# Designing a minibinder against a Limnohabitans DUF1854 protein

The target was a DUF1854 domain-containing protein from unclassified Limnohabitans.

Target sequence: MTQLMNFQFDQGSSGRWFYVSAEGRQHDNVLAVRSFPVAAPEEGIAIVDVDGKELLWISHLNLLTEALRANILKAMAQREFMPQILKLYGVSGFVAPSTWDIETDRGRTKLLLKGEEDIRRLSGTVLLVTDGHGVQFLIRDLAQMDRHSRKLLDRFL

Starting binder: SLEEEIRAQREEYYKAQVKYYRLLDKLREDPDNFTEEEAEEFVSLWRQMQAIEEWVEEKLKELEEEQ

In silico complex, binder last:
């Protein structure tokens, strides 16, 4: 027989999240983080403070009330707003404007590149790509891109 | 022990995540002032997080196989 966990996790008026333990101690400006985001996205969730110290371990989201589960999921989803480009499947042309068919951490989508100036190199390996609708996409590591994706990208860099 | 090593790695993972998301917030809010040094740290933190995830997953499989 599993009891539901007893704590508070809510978003304040500033948009920042706070955690109140079962003992009533409040911690402000906290994060909810996944320990296994790919392998087990509903297991091993931690609430951590600003220094990265674990305040609460949640072994599975099913131990939470529906209201707490929704808040935890919302907090994690808000943090993931900037889509990350994982691969390029193809491009409509190698001269901007060009439509890129891409895989992201948010699913497969199309990116409209209006001009090559919308590709900003932040470092030797990191690119910021702004599409025609103002959405910012991030390539976190060019060195980890597959060969096909890299071949397509190199035509624009 | 292996359990103590896993706990230590999880703590390092959380510290890296906090720094990573602080840098990501800065990039979103002020991209013109995001430095090359900050971008390099951002990638380094991401790589550290991936390495810890892979290490922990491997060690948990080893514990399951010993049962």
């Amino acid at each position: 027989m599993t009891q539901l966990m007893n704590f508070q996790f809510d978003q304040g008026s500033s948009g920042r999240w706070f955690y109140v333990s079962a003992e009533g101690r409040q911690h402000d400006n906290v994060l909810a983080v996944r320990s296994f985001p790919v392998a087990a996205p509903e297991e091993g969730i931690a609430i951590v403070d600003v220094d990265g110290k674990e305040l609460l371990w949640i072994s599975h989201l099913n131990l939470l009330t529906e209201a707490l589960r929704a808040n935890i999921l919302k907090a994690m989803a808000q943090r993931e707003f900037m889509p990350q480009i994982l691969k390029l499947y193809g491009v409509s042309g190698f001269v901007a404007p060009s439509t890129w068919d891409i895989e992201t951490d948010r699913g497969r989508t199309k990116l409209l590149l209006k001009g090559e100036e919308d590709i900003r190199r932040l470092s030797g390996t990191v690119l910021l790509v702004t599409d025609g609708h103002g959405v910012q996409f991030l390539i976190r590591d060019l060195a980890q891109m597959d060969r096909h994706s890299r071949k397509l990208l190199d035509r624009f860099l | 022990s292996l359990e103590e090593e896993i706990r230590a790695q999880r703590e390092e993972y959380y510290k890296a995540q906090v720094k990573y998301y602080r840098l990501l917030d800065k990039l979103r809010e002020d991209p013109d002032n995001f430095t090359e040094e900050e971008a390099e740290e951002f990638v380094s933190l991401w790589r550290q997080m991936q390495a810890i995830e892979e290490w922990v997953e491997e060690k948990l499989k080893e514990l399951e196989e010993e049962q």

Every structure and binding effect described here was predicted by computation, not measured.

## The binder's loop and flanking helices

The first step put methionine in place of Arg10 and glutamine in place of Leu27, both in the binder's first helix. The modelled interaction got weaker. Arg10 had rested on the target's Trp57, and Leu27 on its Met82 and Leu122. Polar glutamine may have suited that greasy patch poorly, but the variant had no reliable pose to inspect. The starting binder remained the template, the best design so far.

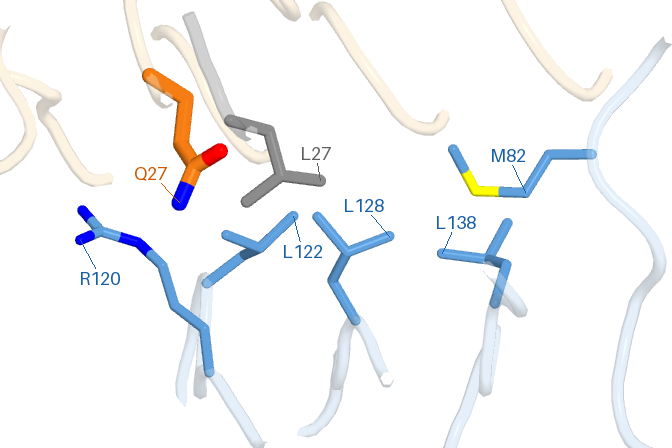
Glutamine in place of Leu27 near the target's Met82, Leu122 and Leu128, with the old side chain gray, the new one orange and target residues blue. In every panel, a dashed line is a polar contact in that particular model; the text goes by what most predictions agree on, which may be fewer bonds.

Arginine in place of the loop's Phe34, with tyrosine in place of Gln50 in the second helix, was predicted to be damaging. Phe34 had leaned on the target's Leu122, while Gln50 had no steady partner. The variant could not be placed with confidence, so the loss of a hydrophobic contact was only a plausible cause.

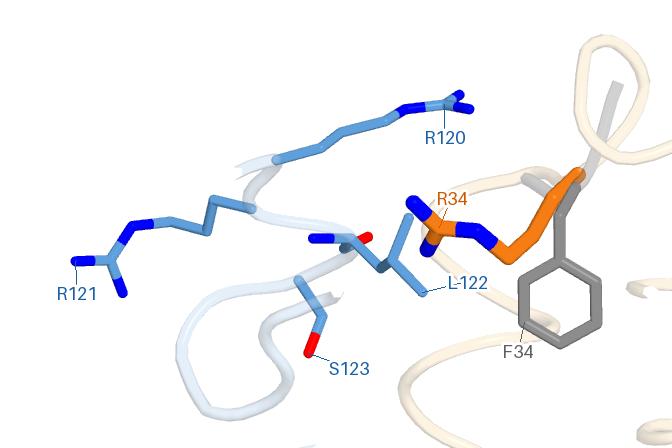
Arginine in place of Phe34, overlaid on the earlier design's pose beside target residues Arg120 to Ser123.

Next came tyrosine in place of Leu24 in the first helix, tryptophan in place of Pro31 in the loop, and leucine in place of Gln50. Predicted binding weakened. Leu24 had touched the target's Met82, and Pro31's backbone had hydrogen-bonded to its Arg120. The large rings may have crowded these sites, though the pose was too uncertain to tell.

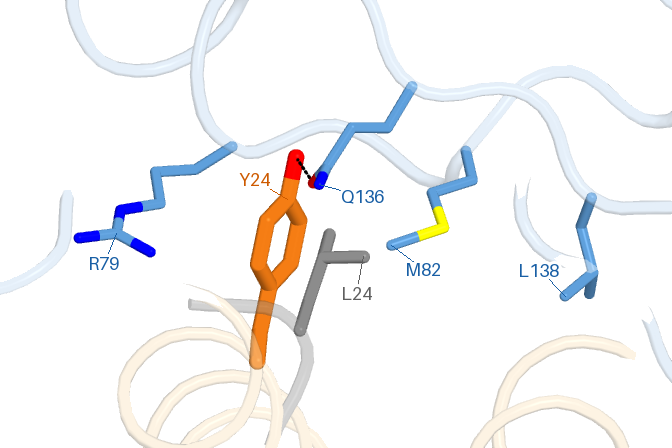
Tyrosine in place of Leu24 near the target's Arg79, Met82, Gln136 and Leu138.

Lysine in place of Phe34 and leucine in place of the second helix's Val43 weakened the modelled interaction. The old residues had met the target's Leu122 and Arg140, respectively, and no dependable pose emerged for the new ones. Both positive charges tried at 34 had now accompanied losses, though neither was tested alone.

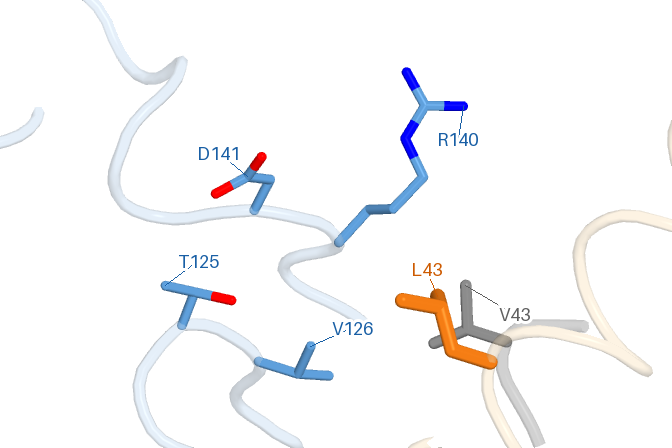
Leucine in place of Val43 near the target's Val126, Arg140 and Asp141.

## The first helix and the target's strands

With glutamine in place of Glu11 and phenylalanine in place of Tyr14, the modelled interaction got stronger. Phe14 gave up tyrosine's hydrogen bonds to the target's Ser35 and Glu54, but kept the packing against Val33, Ala46, Val48, Gly52 and Glu54 and added Trp57. This largely hydrophobic site apparently did not need the hydroxyl. Gln11 hydrogen-bonded to the target's Gly52 backbone, where Glu11 had made no lasting contact, and removed a negative charge near an acidic stretch of the target. Either edit could have helped, and both entered the template.

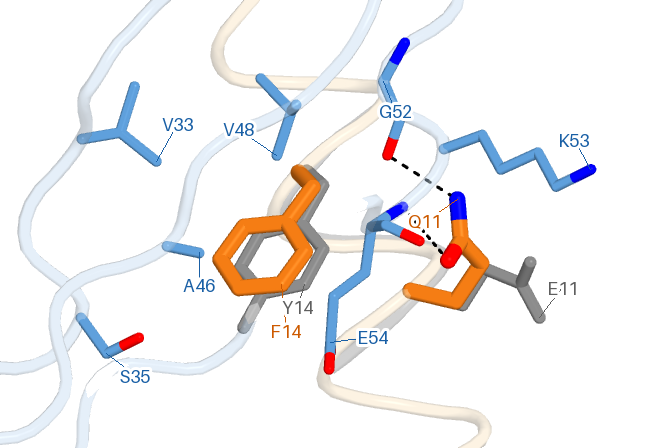
Phenylalanine in place of Tyr14 and glutamine in place of Glu11, with target residues including Val33, Ala46, Val48, Gly52 and Glu54.

Glutamine in place of Lys15 plus isoleucine in place of Val18 was predicted to be damaging. Lys15 had grazed the target's Asp51 and Gly52, whereas Gln15 found no steady partner. Ile18 traded the target's Val50 for Val48, and the binder's Phe14 and Tyr21 lost touch with Gly52 and Leu31, respectively. Losing a positive charge near Asp51, or disturbing the packing with a larger branch, could have been responsible.

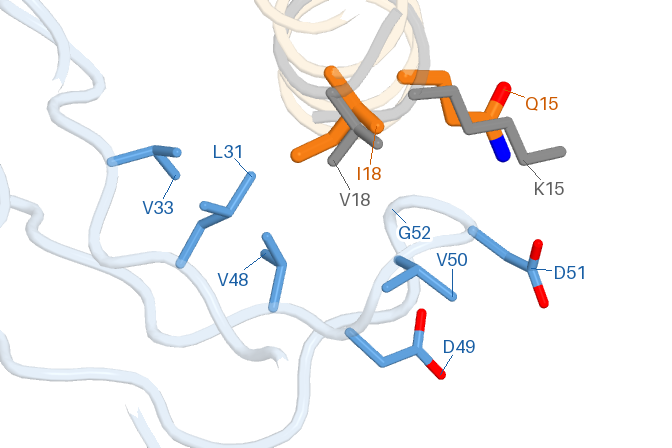
Isoleucine in place of Val18 and glutamine in place of Lys15, near the target's Leu31, Val33 and Val48 to Gly52.

Isoleucine in place of Arg10, alongside leucine in place of Phe14, left predicted binding about the same. Ile10 lay on the target's Ser35 and Phe36 instead of Trp57. The smaller Leu14 retained only Ala46 and Gln11's hydrogen bond disappeared, but the binder's Tyr13 and Val18 gained packing. Gains and losses may have cancelled, and the template stayed as it was.

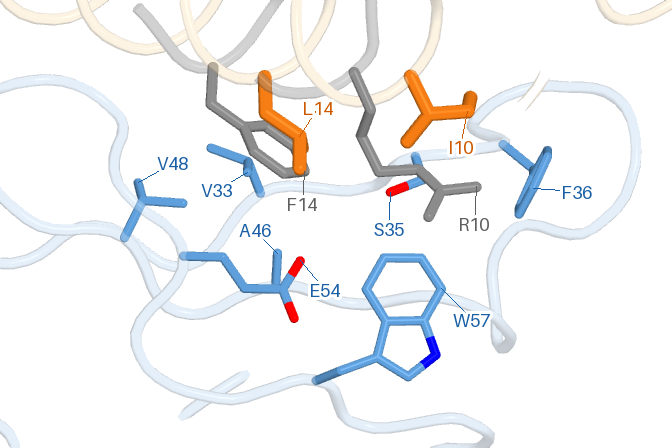
Leucine in place of Phe14 and isoleucine in place of Arg10, with target residues including Ser35, Phe36, Ala46 and Trp57.

Lysine in place of Gln17 and valine in place of the second helix's Ala39 were predicted to be tolerated. Like glutamine, Lys17 packed on the target's Val33 and hydrogen-bonded to the Arg34 backbone, so either donor seemed to serve. Val39 added the target's Val126 to its Leu122 contact, while the binder's Phe34 lost Leu122 and Pro31 lost its hydrogen bond. Neither edit was kept.

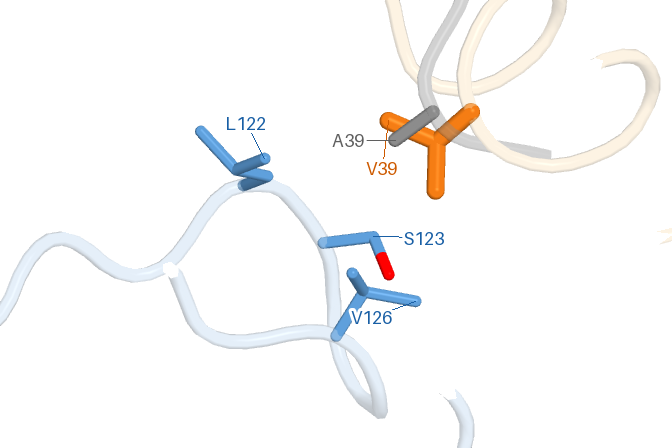
Valine in place of the binder's Ala39 beside the target's Leu122, Ser123 and Val126.

## Around the target's Met82 and Phe36

The next step used valine in place of Leu24 and isoleucine in place of Val56, and predicted binding strengthened. Val24 only brushed the target's Arg79 and Met82, where leucine had packed on Met82. In the second helix, Ile56 reached the target's Phe36, which valine had not held steadily in the template. The binder's Tyr21 also gained the target's Val33. Less bulk at 24 and more at 56 may have improved the seating, and both edits were carried forward.

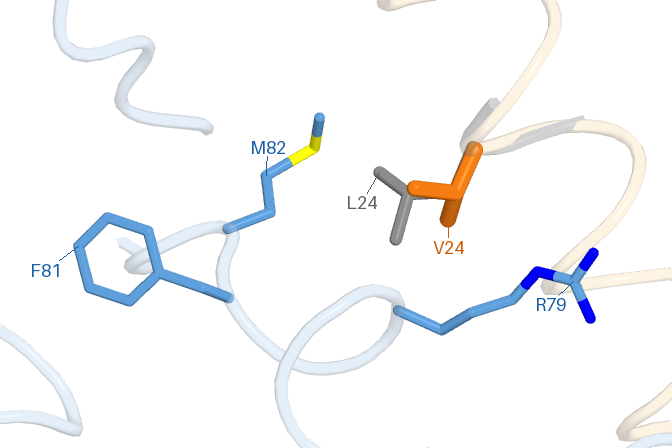
Valine in place of Leu24 near the target's Arg79, Phe81 and Met82.

Threonine in place of Glu53 and glutamate in place of Leu60, both in the second helix, made the modelled interaction weaker. Thr53 lost glutamate's packing on the target's Pro37, and Glu60 hardly reached Phe36, which leucine had covered. A carboxylate was probably a poor neighbor for that aromatic ring.

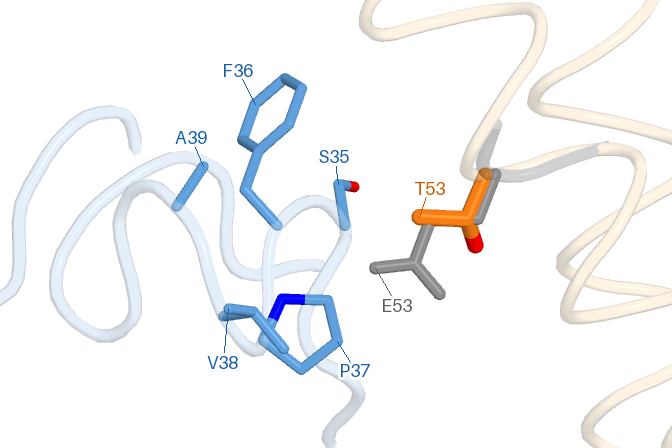
Threonine in place of Glu53 beside the target's Ser35 to Ala39 loop.

Serine in place of Arg28, glutamate in place of Pro31 and tyrosine in place of Arg47 were together predicted to be damaging. From the end of the first helix, Arg28 had hydrogen-bonded to the target's Gln78 and Phe81 backbones and packed on Met82, while short Ser28 merely skimmed Gln136. Glu31 gained a salt bridge to the target's Arg120. Tyr47, in the second helix, exchanged a salt bridge with the target's Asp141 for packing and a hydrogen bond to Arg140. The new contacts apparently did not repay the lost ones.

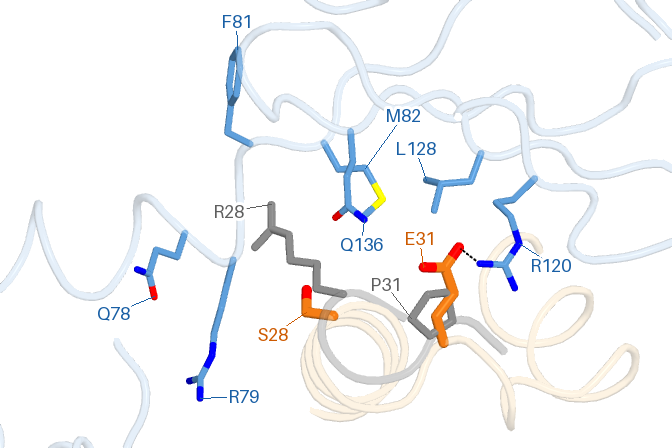
Serine in place of Arg28 and glutamate in place of Pro31, with target residues including Gln78, Phe81, Met82, Arg120 and Gln136.

With glycine in place of Lys15 and isoleucine in place of Val24, predicted binding fell. Gly15, like lysine, scarcely touched the target. Ile24 restored packing on the target's Met82, but the binder's Tyr21 lost Val33 and its Val43 lost Val126. Extra bulk at 24 may have shifted the fit, and glycine also tends to destabilize helices.

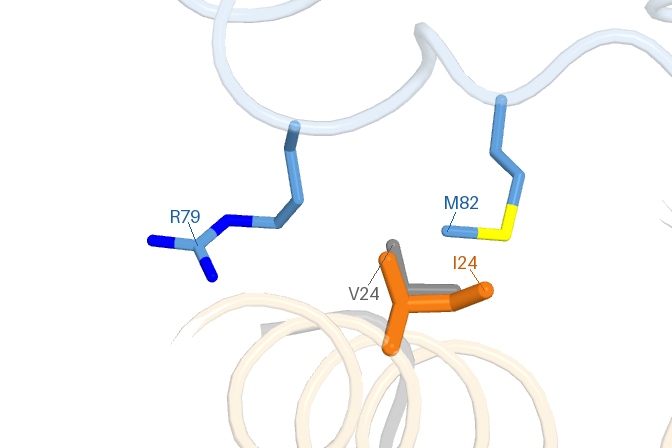
Isoleucine in place of Val24 beside the target's Arg79 and Met82.

Alanine in place of Leu27, paired with threonine in place of Val43, weakened the modelled interaction. Leu27 had bridged the target's Met82, Leu122 and Leu128, a patch that alanine was too short to fill. Thr43 only grazed the target's Val126, on which valine had packed. As with glutamine at 27, losing hydrophobic coverage was a likely cost.

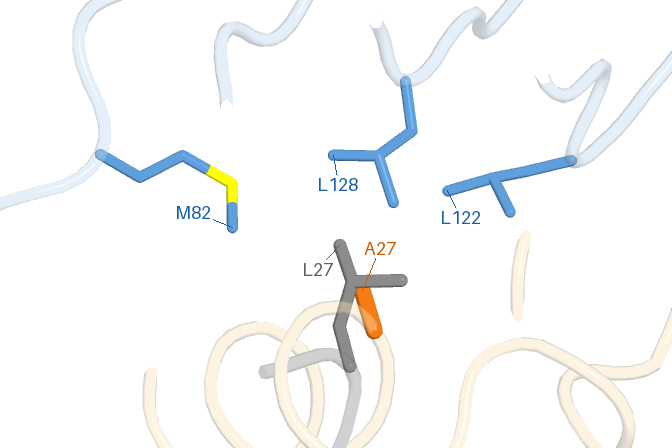
Alanine in place of Leu27 facing the target's Met82, Leu122 and Leu128.

## Both helices and the target's Ser35 to Ala39 loop

Isoleucine in place of Arg10, asparagine in place of Val43 and leucine in place of Glu57 were predicted to be advantageous. Ile10 kept the target's Trp57 and added Ser35 and Phe36, a good match of aliphatic and aromatic surfaces. Asn43 swapped packing on the target's Val126 for a hydrogen bond to its Arg140 backbone. The binder's Leu57, in the second helix, met the target's Ala39, whereas glutamate had lain against Phe36. No single edit could be credited, and all three joined the template.

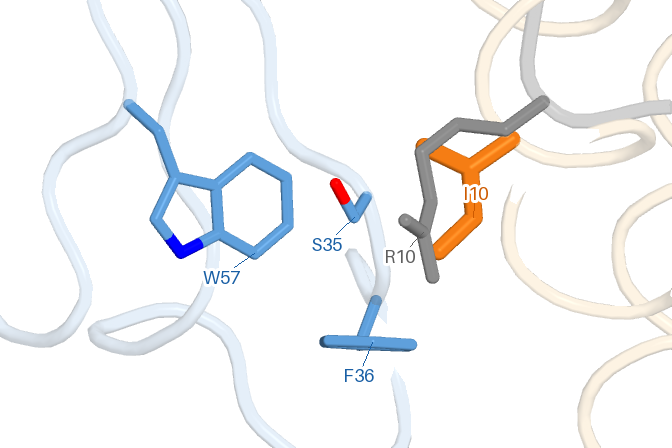
Isoleucine in place of Arg10 beside the target's Ser35, Phe36 and Trp57.

Alanine in place of Glu53 and valine in place of Leu60 made little difference to predicted binding and were not kept. Ala53 lost the target's Pro37 and Val60 only brushed Phe36. The threonine and glutamate pair had shed the same contacts on an earlier template, so its penalty may have come from the charge at 60 or threonine's poorer fit in a helix.

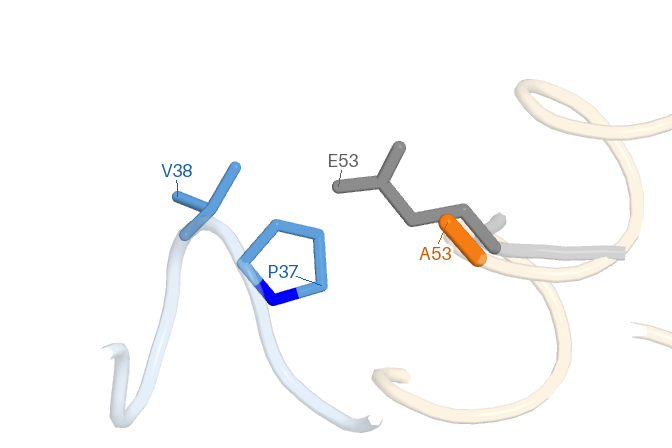
Alanine in place of Glu53 near the target's Pro37 and Val38.

Tryptophan in place of Phe14, leucine in place of Gln17 and leucine in place of Val24 made the modelled interaction much weaker. Trp14 kept most of phenylalanine's packing and hydrogen-bonded to the target's Arg34 backbone, a bond that Leu17 could no longer make. Leu17 gained the target's Phe81 and Leu24 regained Met82. However, the binder's Gln11 lost a hydrogen bond to Glu54, and its Tyr13 lost Ser35 and Pro37. Added bulk may have displaced the helix, though the contacts did not fully explain so large a drop.

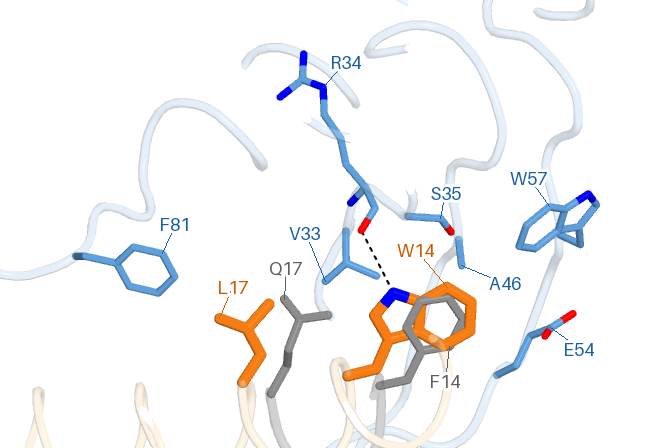
Tryptophan in place of Phe14 and leucine in place of Gln17, with target residues including Val33, Arg34, Trp57 and Phe81.

## What this target wants from a binder

The best design carried Ile10, Gln11, Phe14, Val24, Asn43, Ile56 and Leu57. It had a confidently modelled interface and was predicted to bind far more strongly than the starting binder.

Its sequence: SLEEEIRAQIQEYFKAQVKYYRLVDKLREDPDNFTEEEAEEFNSLWRQMQAIEEWILEKLKELEEEQ

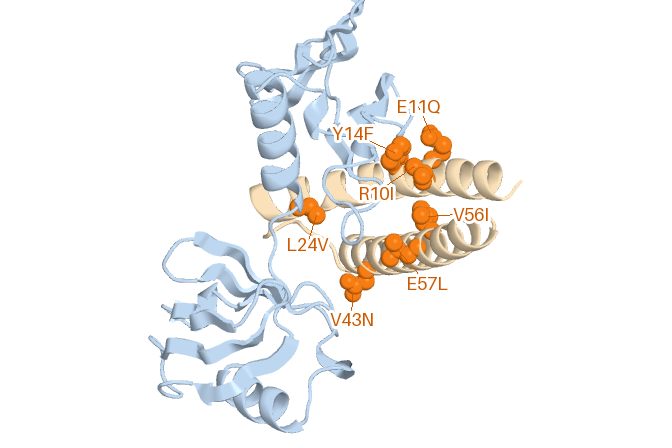
The final complex, with the target pale blue, the binder pale orange and side chains that differ from the start as orange spheres.

Since edits always came in groups, each preference is an inference. The predictions favor hydrophobic binder residues on three target patches: phenylalanine at 14 over Val33, Ala46 and Val48; Leu27 and Phe34 around Leu122; and aliphatic side chains at 10, 56, 57 and 60 around Phe36, Ala39 and Trp57. Small valine is favored at 18 and 24.

They also favor polar binder residues that reach the target's backbone: glutamine or lysine at 17 for Arg34, arginine at 28 for Gln78 and Phe81, and asparagine at 43 for Arg140. Gln11 and Lys15 suit the target's acidic stretch around Asp51 and Glu54, while the binder's position 53 tolerates alanine.

The predictions argue against extra bulk at binder positions 18 and 24, tryptophan at 14, a short or polar residue at 27, positive charge at 34, glutamate at 60, and giving up the hydrogen bonds from 17 and 28.